# A Minibinder on the Helical Face of an Acyl Carrier Protein

The binder covered a largely helical face of an acyl carrier protein from Actinomycetes. On this face, exposed leucine, valine and methionine side chains formed a nonpolar strip, bordered by aspartates and glutamates. No experimental measurements were involved: all structures and binding effects described here were computational predictions.

Target sequence: MSPSEILTHLTAILVRVAEVDSAAVTADKSFVEDLDVDSLVLVEAVVVAEDEFGVRISDDDMEHISTVGELVGHIERASSSAAGETGPAEAAGVGAGSAGQA

Starting binder, 77 residues: SLRRRAMKARNVPYIARIFRLGRQAVLEGKVDDLEAALRATIRRVKAEDPGFRVTEEELEELAVDMAERILESIAAQ

A model of the two together, with the target as the first chain:
Amino acid sequence: MSPSEILTHLTAILVRVAEVDSAAVTADKSFVEDLDVDSLVLVEAVVVAEDEFGVRISDDDMEHISTVGELVGHIERASSSAAGETGPAEAAGVGAGSAGQA
Amino acid sequence: SLRRRAMKARNVPYIARIFRLGRQAVLEGKVDDLEAALRATIRRVKAEDPGFRVTEEELEELAVDMAERILESIAAQ
């Protein structure tokens, strides 16, 4: 799954969970400073995203997620590792970040 | 907004841990009163770790809000 596809899907989650304006969600936006998303709402959004993308984001990694683009990057990296369990093409492609889901 | 930002940044790892524990307990059928269980857990984490800073009023609101959001996150499945 490409970063652009991840962002599109994540935006839908954020609209649903955090009631943000979809047009406001771009990679450079800060959850707290730009989108006014509080800690509980951010945690819910991340947990929902984990389920929908089939990935795991550690509590330590969540601490370092300040912007939408940072969350997209974590999902992309986690998807490369975990998606091998759900998609044989991912395992053959040596991760989504390079050879990907071609 | 600024106070919310500072408090939220420090609290994210603690909120995540408590949210996941409560959510797992619901999925496993191990909780009778999720709100009460969350309140007790938040108090325990607060007592154990001074980095987790919430007032008693915030704790009560957090337990209620977290219970609702945990259940919403499960019902969407």
């Amino acid at each position: 799954m490409s970063p652009s596809e991840i962002l599109t899907h994540l935006t839908a989650i954020l609209v649903r969970v955090a009631e943000v304006d979809s047009a406001a969600v771009t990679a450079d936006k800060s959850f707290v400073e730009d989108l006014d998303v509080d800690s509980l709402v951010l945690v819910e959004a991340v947990v929902v995203a984990e389920d929908e993308f089939g990935v795991r984001i550690s509590d330590d990694d969540m601490e370092h997620i300040s912007t939408v683009g940072e969350l997209v990057g974590h999902i992309e990296r986690a998807s490369s590792s975990a998606a091998g369990e759900t998609g044989p093409a991912e395992a053959a492609g040596v991760g989504a970040g390079s050879a990907g889901q071609a | 907004s600024l106070r919310r930002r500072a408090m939220k940044a420090r609290n994210v790892p603690y909120i995540a841990r408590i949210f996941r524990l409560g959510r797992q307990a619901v999925l496993e059928g191990k909780v009778d009163d999720l709100e009460a269980a969350l309140r007790a857990t938040i108090r325990r984490v607060k007592a154990e770790d001074p980095g987790f800073r919430v007032t008693e009023e915030e704790l009560e609101e957090l337990a209620v809000d977290m219970a609702e959001r945990i259940l919403e996150s499960i019902a969407a499945q």

The binder's first helix laid Val12, Ile15, Ala16 and Phe19 along the target's Ser39, Leu40, Val43, Val47 and Met62. Its Arg20 formed salt bridges with target Glu50 and Asp59, and its Arg23 with Asp51. From the third helix, Arg69 paired with target Glu44. Each variant was made from, and compared with, the best design so far, called the incumbent.

## A9S

The prediction suggested that A9S might leave the binder about as potent as the starting design. Binder Ala9 had no steady contact, and serine only grazed target Glu63, although binder Arg69 gained packing against target Val41. The new hydroxyl apparently lay too far toward the edge to matter, and alanine was retained.

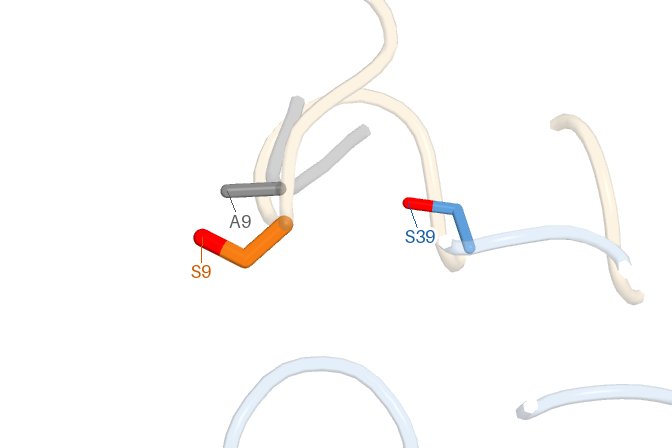
A9S near target Ser39, with the old side chain in gray, the new one in orange and target residues in blue. Throughout, dashed lines are the polar contacts of just the one model drawn; the discussion ignores those that don't recur across predictions.

## V12R

V12R rendered the binder more potent in the model. Valine had rested on target Ser39 and Met62, whereas arginine packed against Leu42 and hydrogen-bonded to the backbone of Met62 and Ile65. Its long stem and hydrogen-donating tip probably suited a site that combined nonpolar surface with accessible carbonyls.

Binder Arg5 and Lys8 also gained salt bridges to target Asp36 and Asp38, respectively, while Lys8 lost its backbone hydrogen bond to Ser39 and binder Ile15 left Val43. This variant became the incumbent.

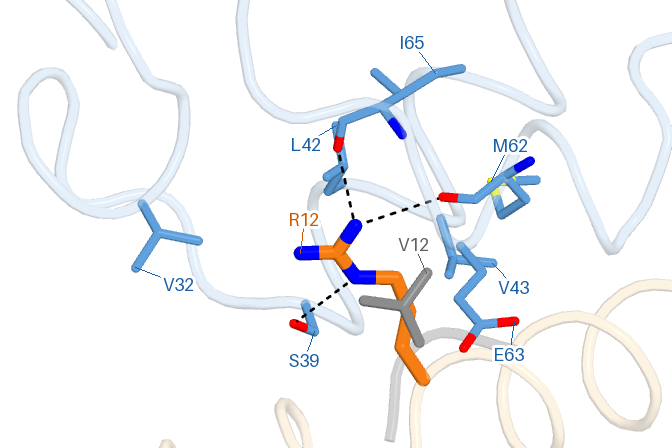
V12R among target Ser39, Leu42, Met62 and Ile65.

## M66L

M66L likely made the binder neither tighter nor looser, according to the calculation. Met66, on the binder's third helix, only brushed target Leu40, and leucine packed against it more fully. Either nonpolar side chain seemed adequate here, and methionine stayed.

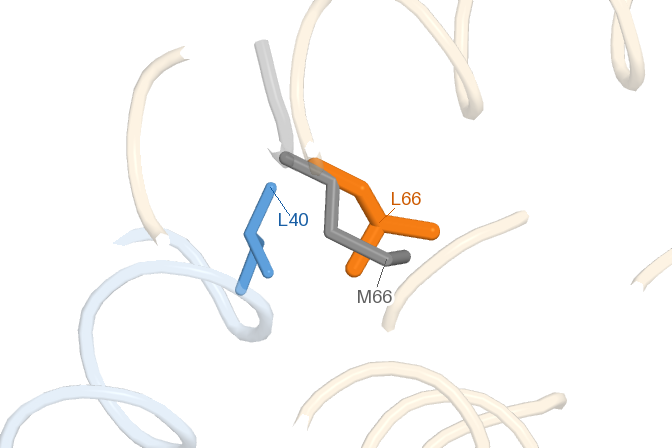
M66L beside target Leu40.

## K8Y

K8Y was predicted to make the binder more potent than the incumbent. Lysine's salt bridge with target Asp38 gave way to tyrosine packing on Leu40, and binder Ile15 and Arg20 gained contact with target Val43 and Val47, respectively. Covering an exposed leucine with an aromatic ring may have been worth more than an ion pair competing with water. K8Y joined V12R in the incumbent.

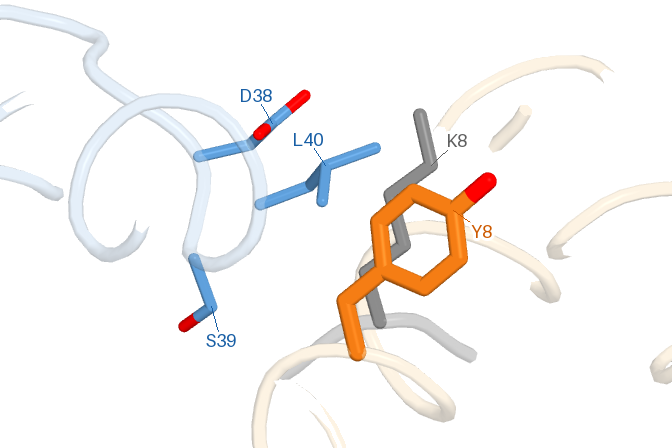
K8Y beside target Asp38, Ser39 and Leu40.

## M66K

M66K rendered the binder far less potent in the prediction, and was discarded. Methionine had lain at the edge of target Leu40, but the lysine variant had no reliable binding pose from which to read new contacts. Since leucine had been tolerated, a charge was plausibly unwelcome in these nonpolar surroundings, whether at the interface or between the binder's own helices.

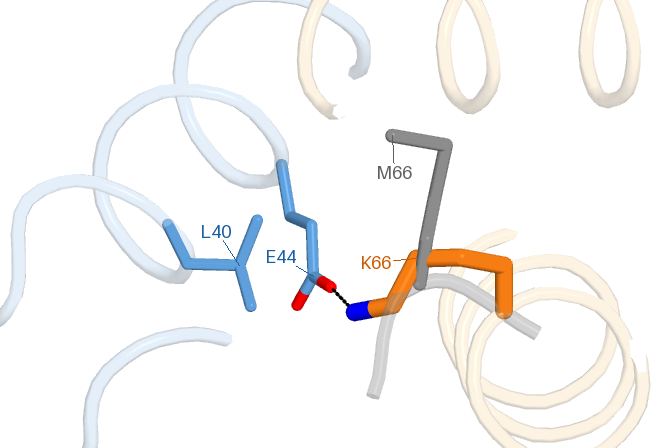
M66K with target Leu40 and Glu44.

## P13N and R23L

Together, P13N and R23L were expected to make a much looser binder. Asparagine preserved proline's packing on target Asp59 and Glu63 and added hydrogen bonds to both. Leucine, however, traded arginine's salt bridge with target Asp51 for a glancing contact with Val47, and binder Arg12 lost a hydrogen bond to target Ser39. The missing salt bridge was a plausible cause, but neither mutation was tested alone. Neither was kept.

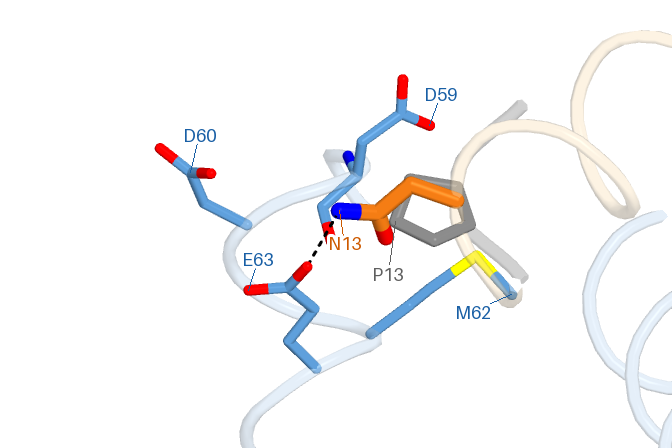
P13N beside target Asp59 and Glu63.

## R20W

The model suggested that R20W might leave the binder far less potent than the incumbent. Arginine had packed on target Val47 and Arg56, paired with Glu50 and hydrogen-bonded to the Ile57 backbone, despite the like charge of Arg56. With tryptophan, the complex could not be placed with confidence. A rigid, neutral ring presumably could not reproduce that network, and arginine remained.

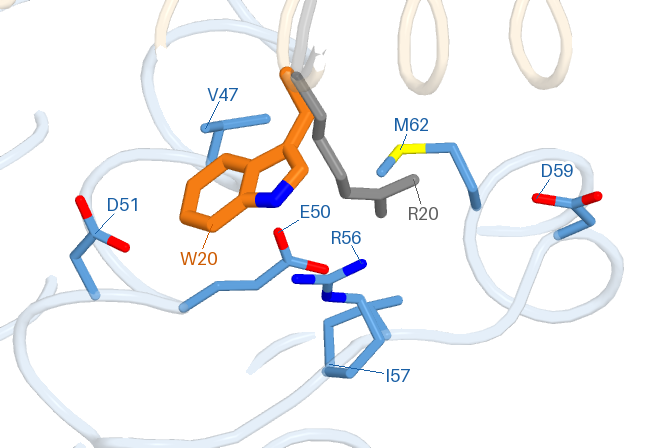
R20W laid onto the earlier design's pose, near target Val47, Glu50, Arg56 and Ile57.

## R5Q

R5Q lowered the binder's computed potency and was set aside. Glutamine gave up arginine's salt bridge with target Asp36, instead packing on Asp38 and hydrogen-bonding to the Ser39 backbone. Binder Arg12 also lost its hydrogen bond to target Ser39, and binder Ala16 left Val43. The cost may have come from this wider rearrangement rather than from the charge itself.

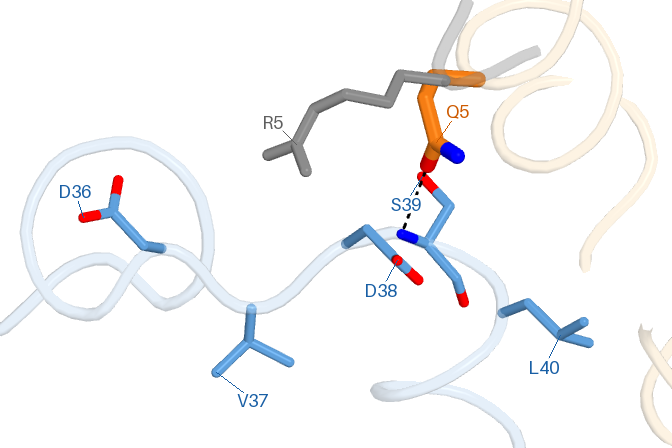
R5Q near target Asp36, Asp38 and Ser39.

## R12Q

R12Q likely made the binder looser than the incumbent, by the model's estimate. Glutamine kept the hydrogen bonds to target Ser39 and the Met62 backbone, but lost the one to the Ile65 backbone along with the packing on Met62. Shorter and uncharged, it seemed only a partial substitute for arginine, which was retained.

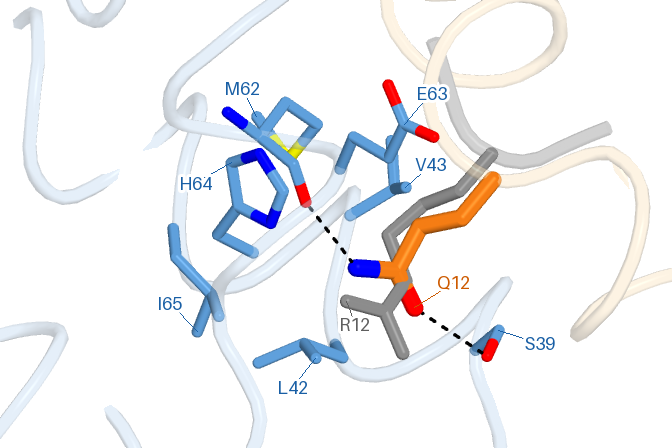
R12Q with target Ser39, Met62 and Ile65.

## R12I and A76R

R12I combined with A76R was predicted to render the binder less potent. Isoleucine merely packed on target Ser39, forfeiting arginine's hydrogen bonds. At the binder's C-terminal end, Ala76 had skimmed target Arg16, and its replacement formed a salt bridge with Glu44. The separate effects were unknown, though a loss at position 12 would fit the results with valine and glutamine. The pair was dropped.

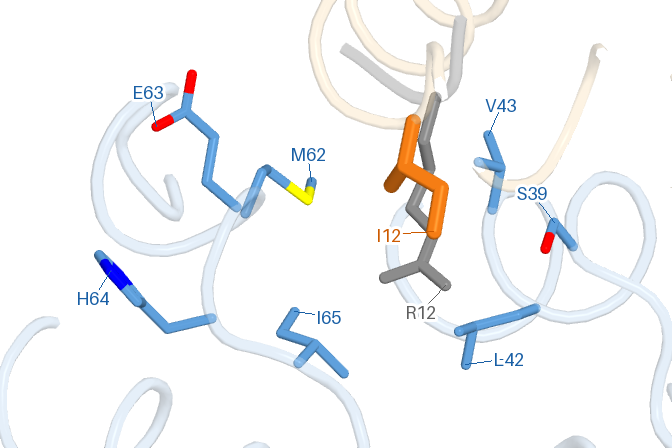
R12I with target Ser39, Met62 and Ile65.

## L27R and D65A

L27R with D65A rendered the binder more potent in the calculation. Binder position 27 made no steady contact before or after, and position 65 only grazed target Leu40 in both forms. Binder Tyr8 gained packing on target Ser39, while Ala16 left target Val43, and binder Glu72 and Ser73 drew away from target Glu44, easing a like-charge encounter for Glu72.

These contacts did not clearly explain the gain. Both mutations made the binder more positive, which might suit an acidic target, but neither could be credited alone. Both entered the incumbent.

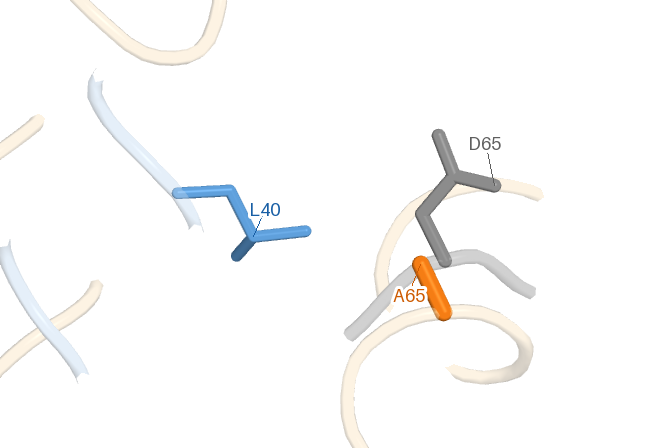
D65A near target Leu40.

## R5L

R5L was modelled as neither tightening nor loosening binding. Leucine kept arginine's packing on target Asp38 but lost the salt bridge with Asp36. That bridge therefore appeared dispensable, at least in this incumbent, and was unlikely to be the whole explanation for the earlier glutamine result. Arg5 stayed.

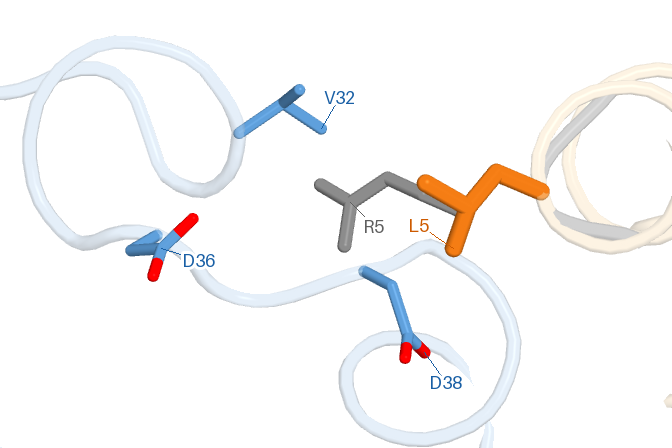
R5L near target Asp36 and Asp38.

## E28R

The prediction indicated that E28R might leave potency where it was. Neither glutamate nor arginine at this binder position touched the target steadily. Added positive charge thus did not appear to be a general route to improvement, and the mutation was not adopted.

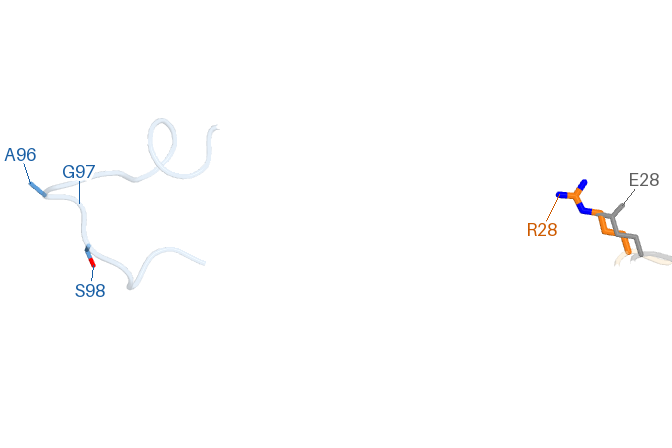
E28R with target Ala96, Gly97 and Ser98.

## A16S

A16S rendered the binder much less potent in the model and was rejected. Serine packed on target Met62 just as alanine had, but the binder shifted on the target. Position 16 faced the nonpolar strip, where a hydroxyl would probably shed water without finding a hydrogen-bond partner. The same substitution had made little difference at peripheral position 9.

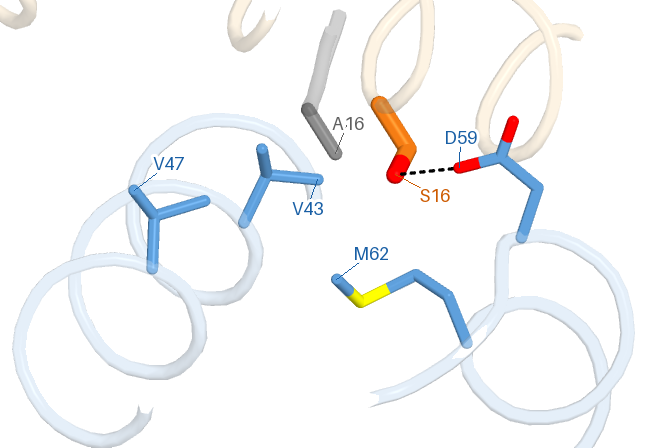
A16S among target Val43, Val47 and Met62.

## A9P and R12I

A9P with R12I was predicted to give a far looser binder. The faint contact at position 9 moved from target Ser39 to Glu63, and isoleucine kept only arginine's packing on Met62. The pose shifted, and binder Tyr8 lost target Ser39 and Leu40, although binder Leu62 reached Leu40 and Pro13 reached target Met62. Proline may have distorted the helix while isoleucine removed its anchoring hydrogen bonds, but their shares could not be separated. The incumbent stood.

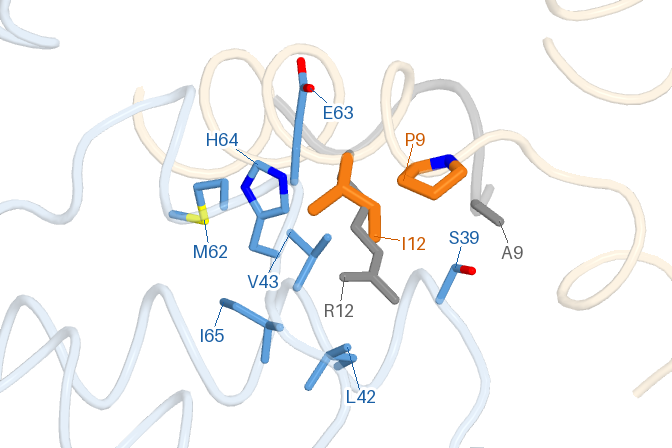
A9P and R12I near target Ser39, Met62, Glu63 and Ile65.

## L21R

By computation, L21R left the binder about as potent as the incumbent. Leucine had packed on target Ser98 and Ala99, and arginine packed on Ala102 instead, with small gains and losses elsewhere. This glycine- and alanine-rich tail was probably too flexible to favor either side chain, and leucine was kept.

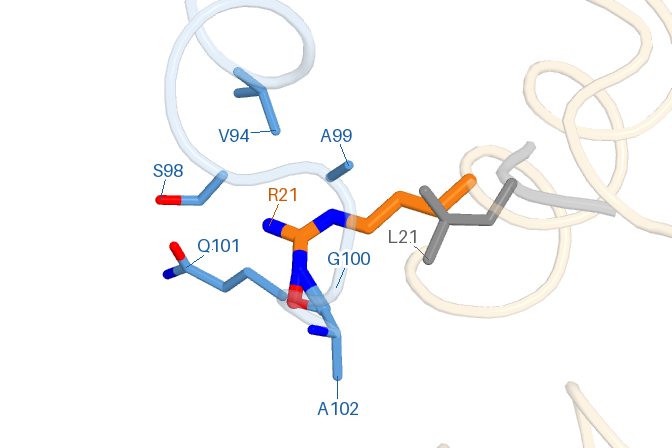
L21R beside target Ser98, Ala99 and Ala102.

## R20E

R20E was expected to weaken binding greatly and was not carried forward. Arginine had packed on target Val47 and paired with Glu50, whereas the glutamate variant yielded no dependable pose. Charge reversal might have suited nearby target Arg56, but it would also have set a carboxylate against Glu50. As with tryptophan, the result suggested that this site relied on arginine's charge and reach.

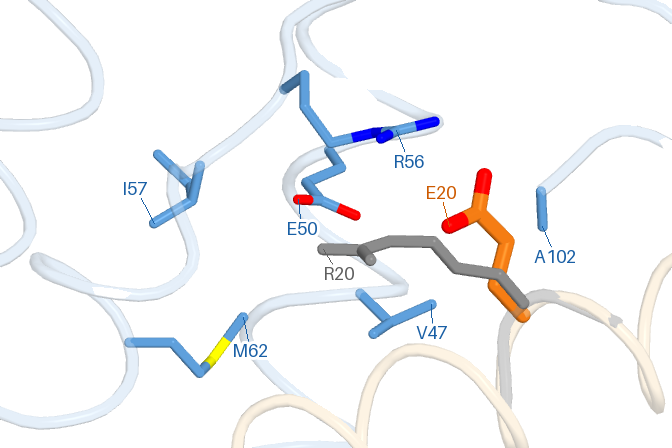
R20E laid onto the earlier design's pose, near target Val47, Glu50 and Arg56.

## The resulting design

The best design carried K8Y, V12R, L27R and D65A. It was predicted to bind far better than the starting design, with a confidently modelled interface.

Final binder: SLRRRAMYARNRPYIARIFRLGRQAVREGKVDDLEAALRATIRRVKAEDPGFRVTEEELEELAVAMAERILESIAAQ

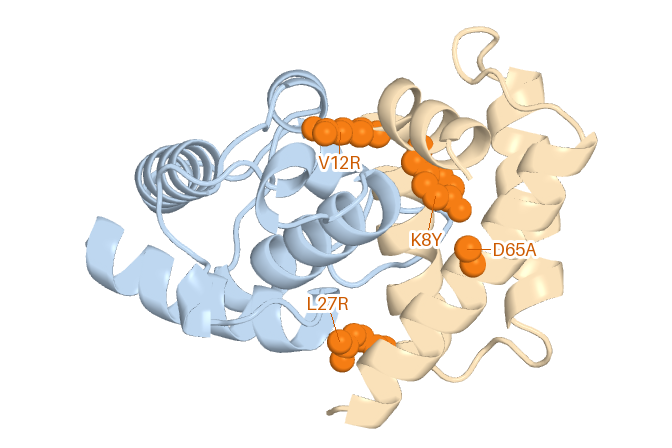
The final complex, with the target in pale blue, the binder in pale orange and side chains that differ from the start as orange spheres.

## What the target wanted from a binder

The predictions favored a helix with a nonpolar face over target Leu40, Val43, Val47 and Met62. The binder supplied an aromatic ring at position 8 and a small nonpolar residue at 16, supported by Ile15 and Phe19, which were never varied. Position 66 accepted methionine or leucine.

Around this core, the predictions favored well-placed arginines: Arg12 reaching the target backbone at Met62 and Ile65, and Arg20 meeting target Glu50. Binder Arg23 and Arg69 paired with target Asp51 and Glu44, though their individual worth was not isolated. Arg27 and Ala65 helped as a pair, while binder positions 9, 21 and 28 tolerated the single substitutions tried, and position 5 accepted leucine but not glutamine.

The calculations argued against a hydroxyl at 16, lysine at 66, shorter side chains at 12, and an aromatic or acidic residue at 20. Proline at 9 and the loss of Arg23 were suspect, though each was seen only alongside another mutation.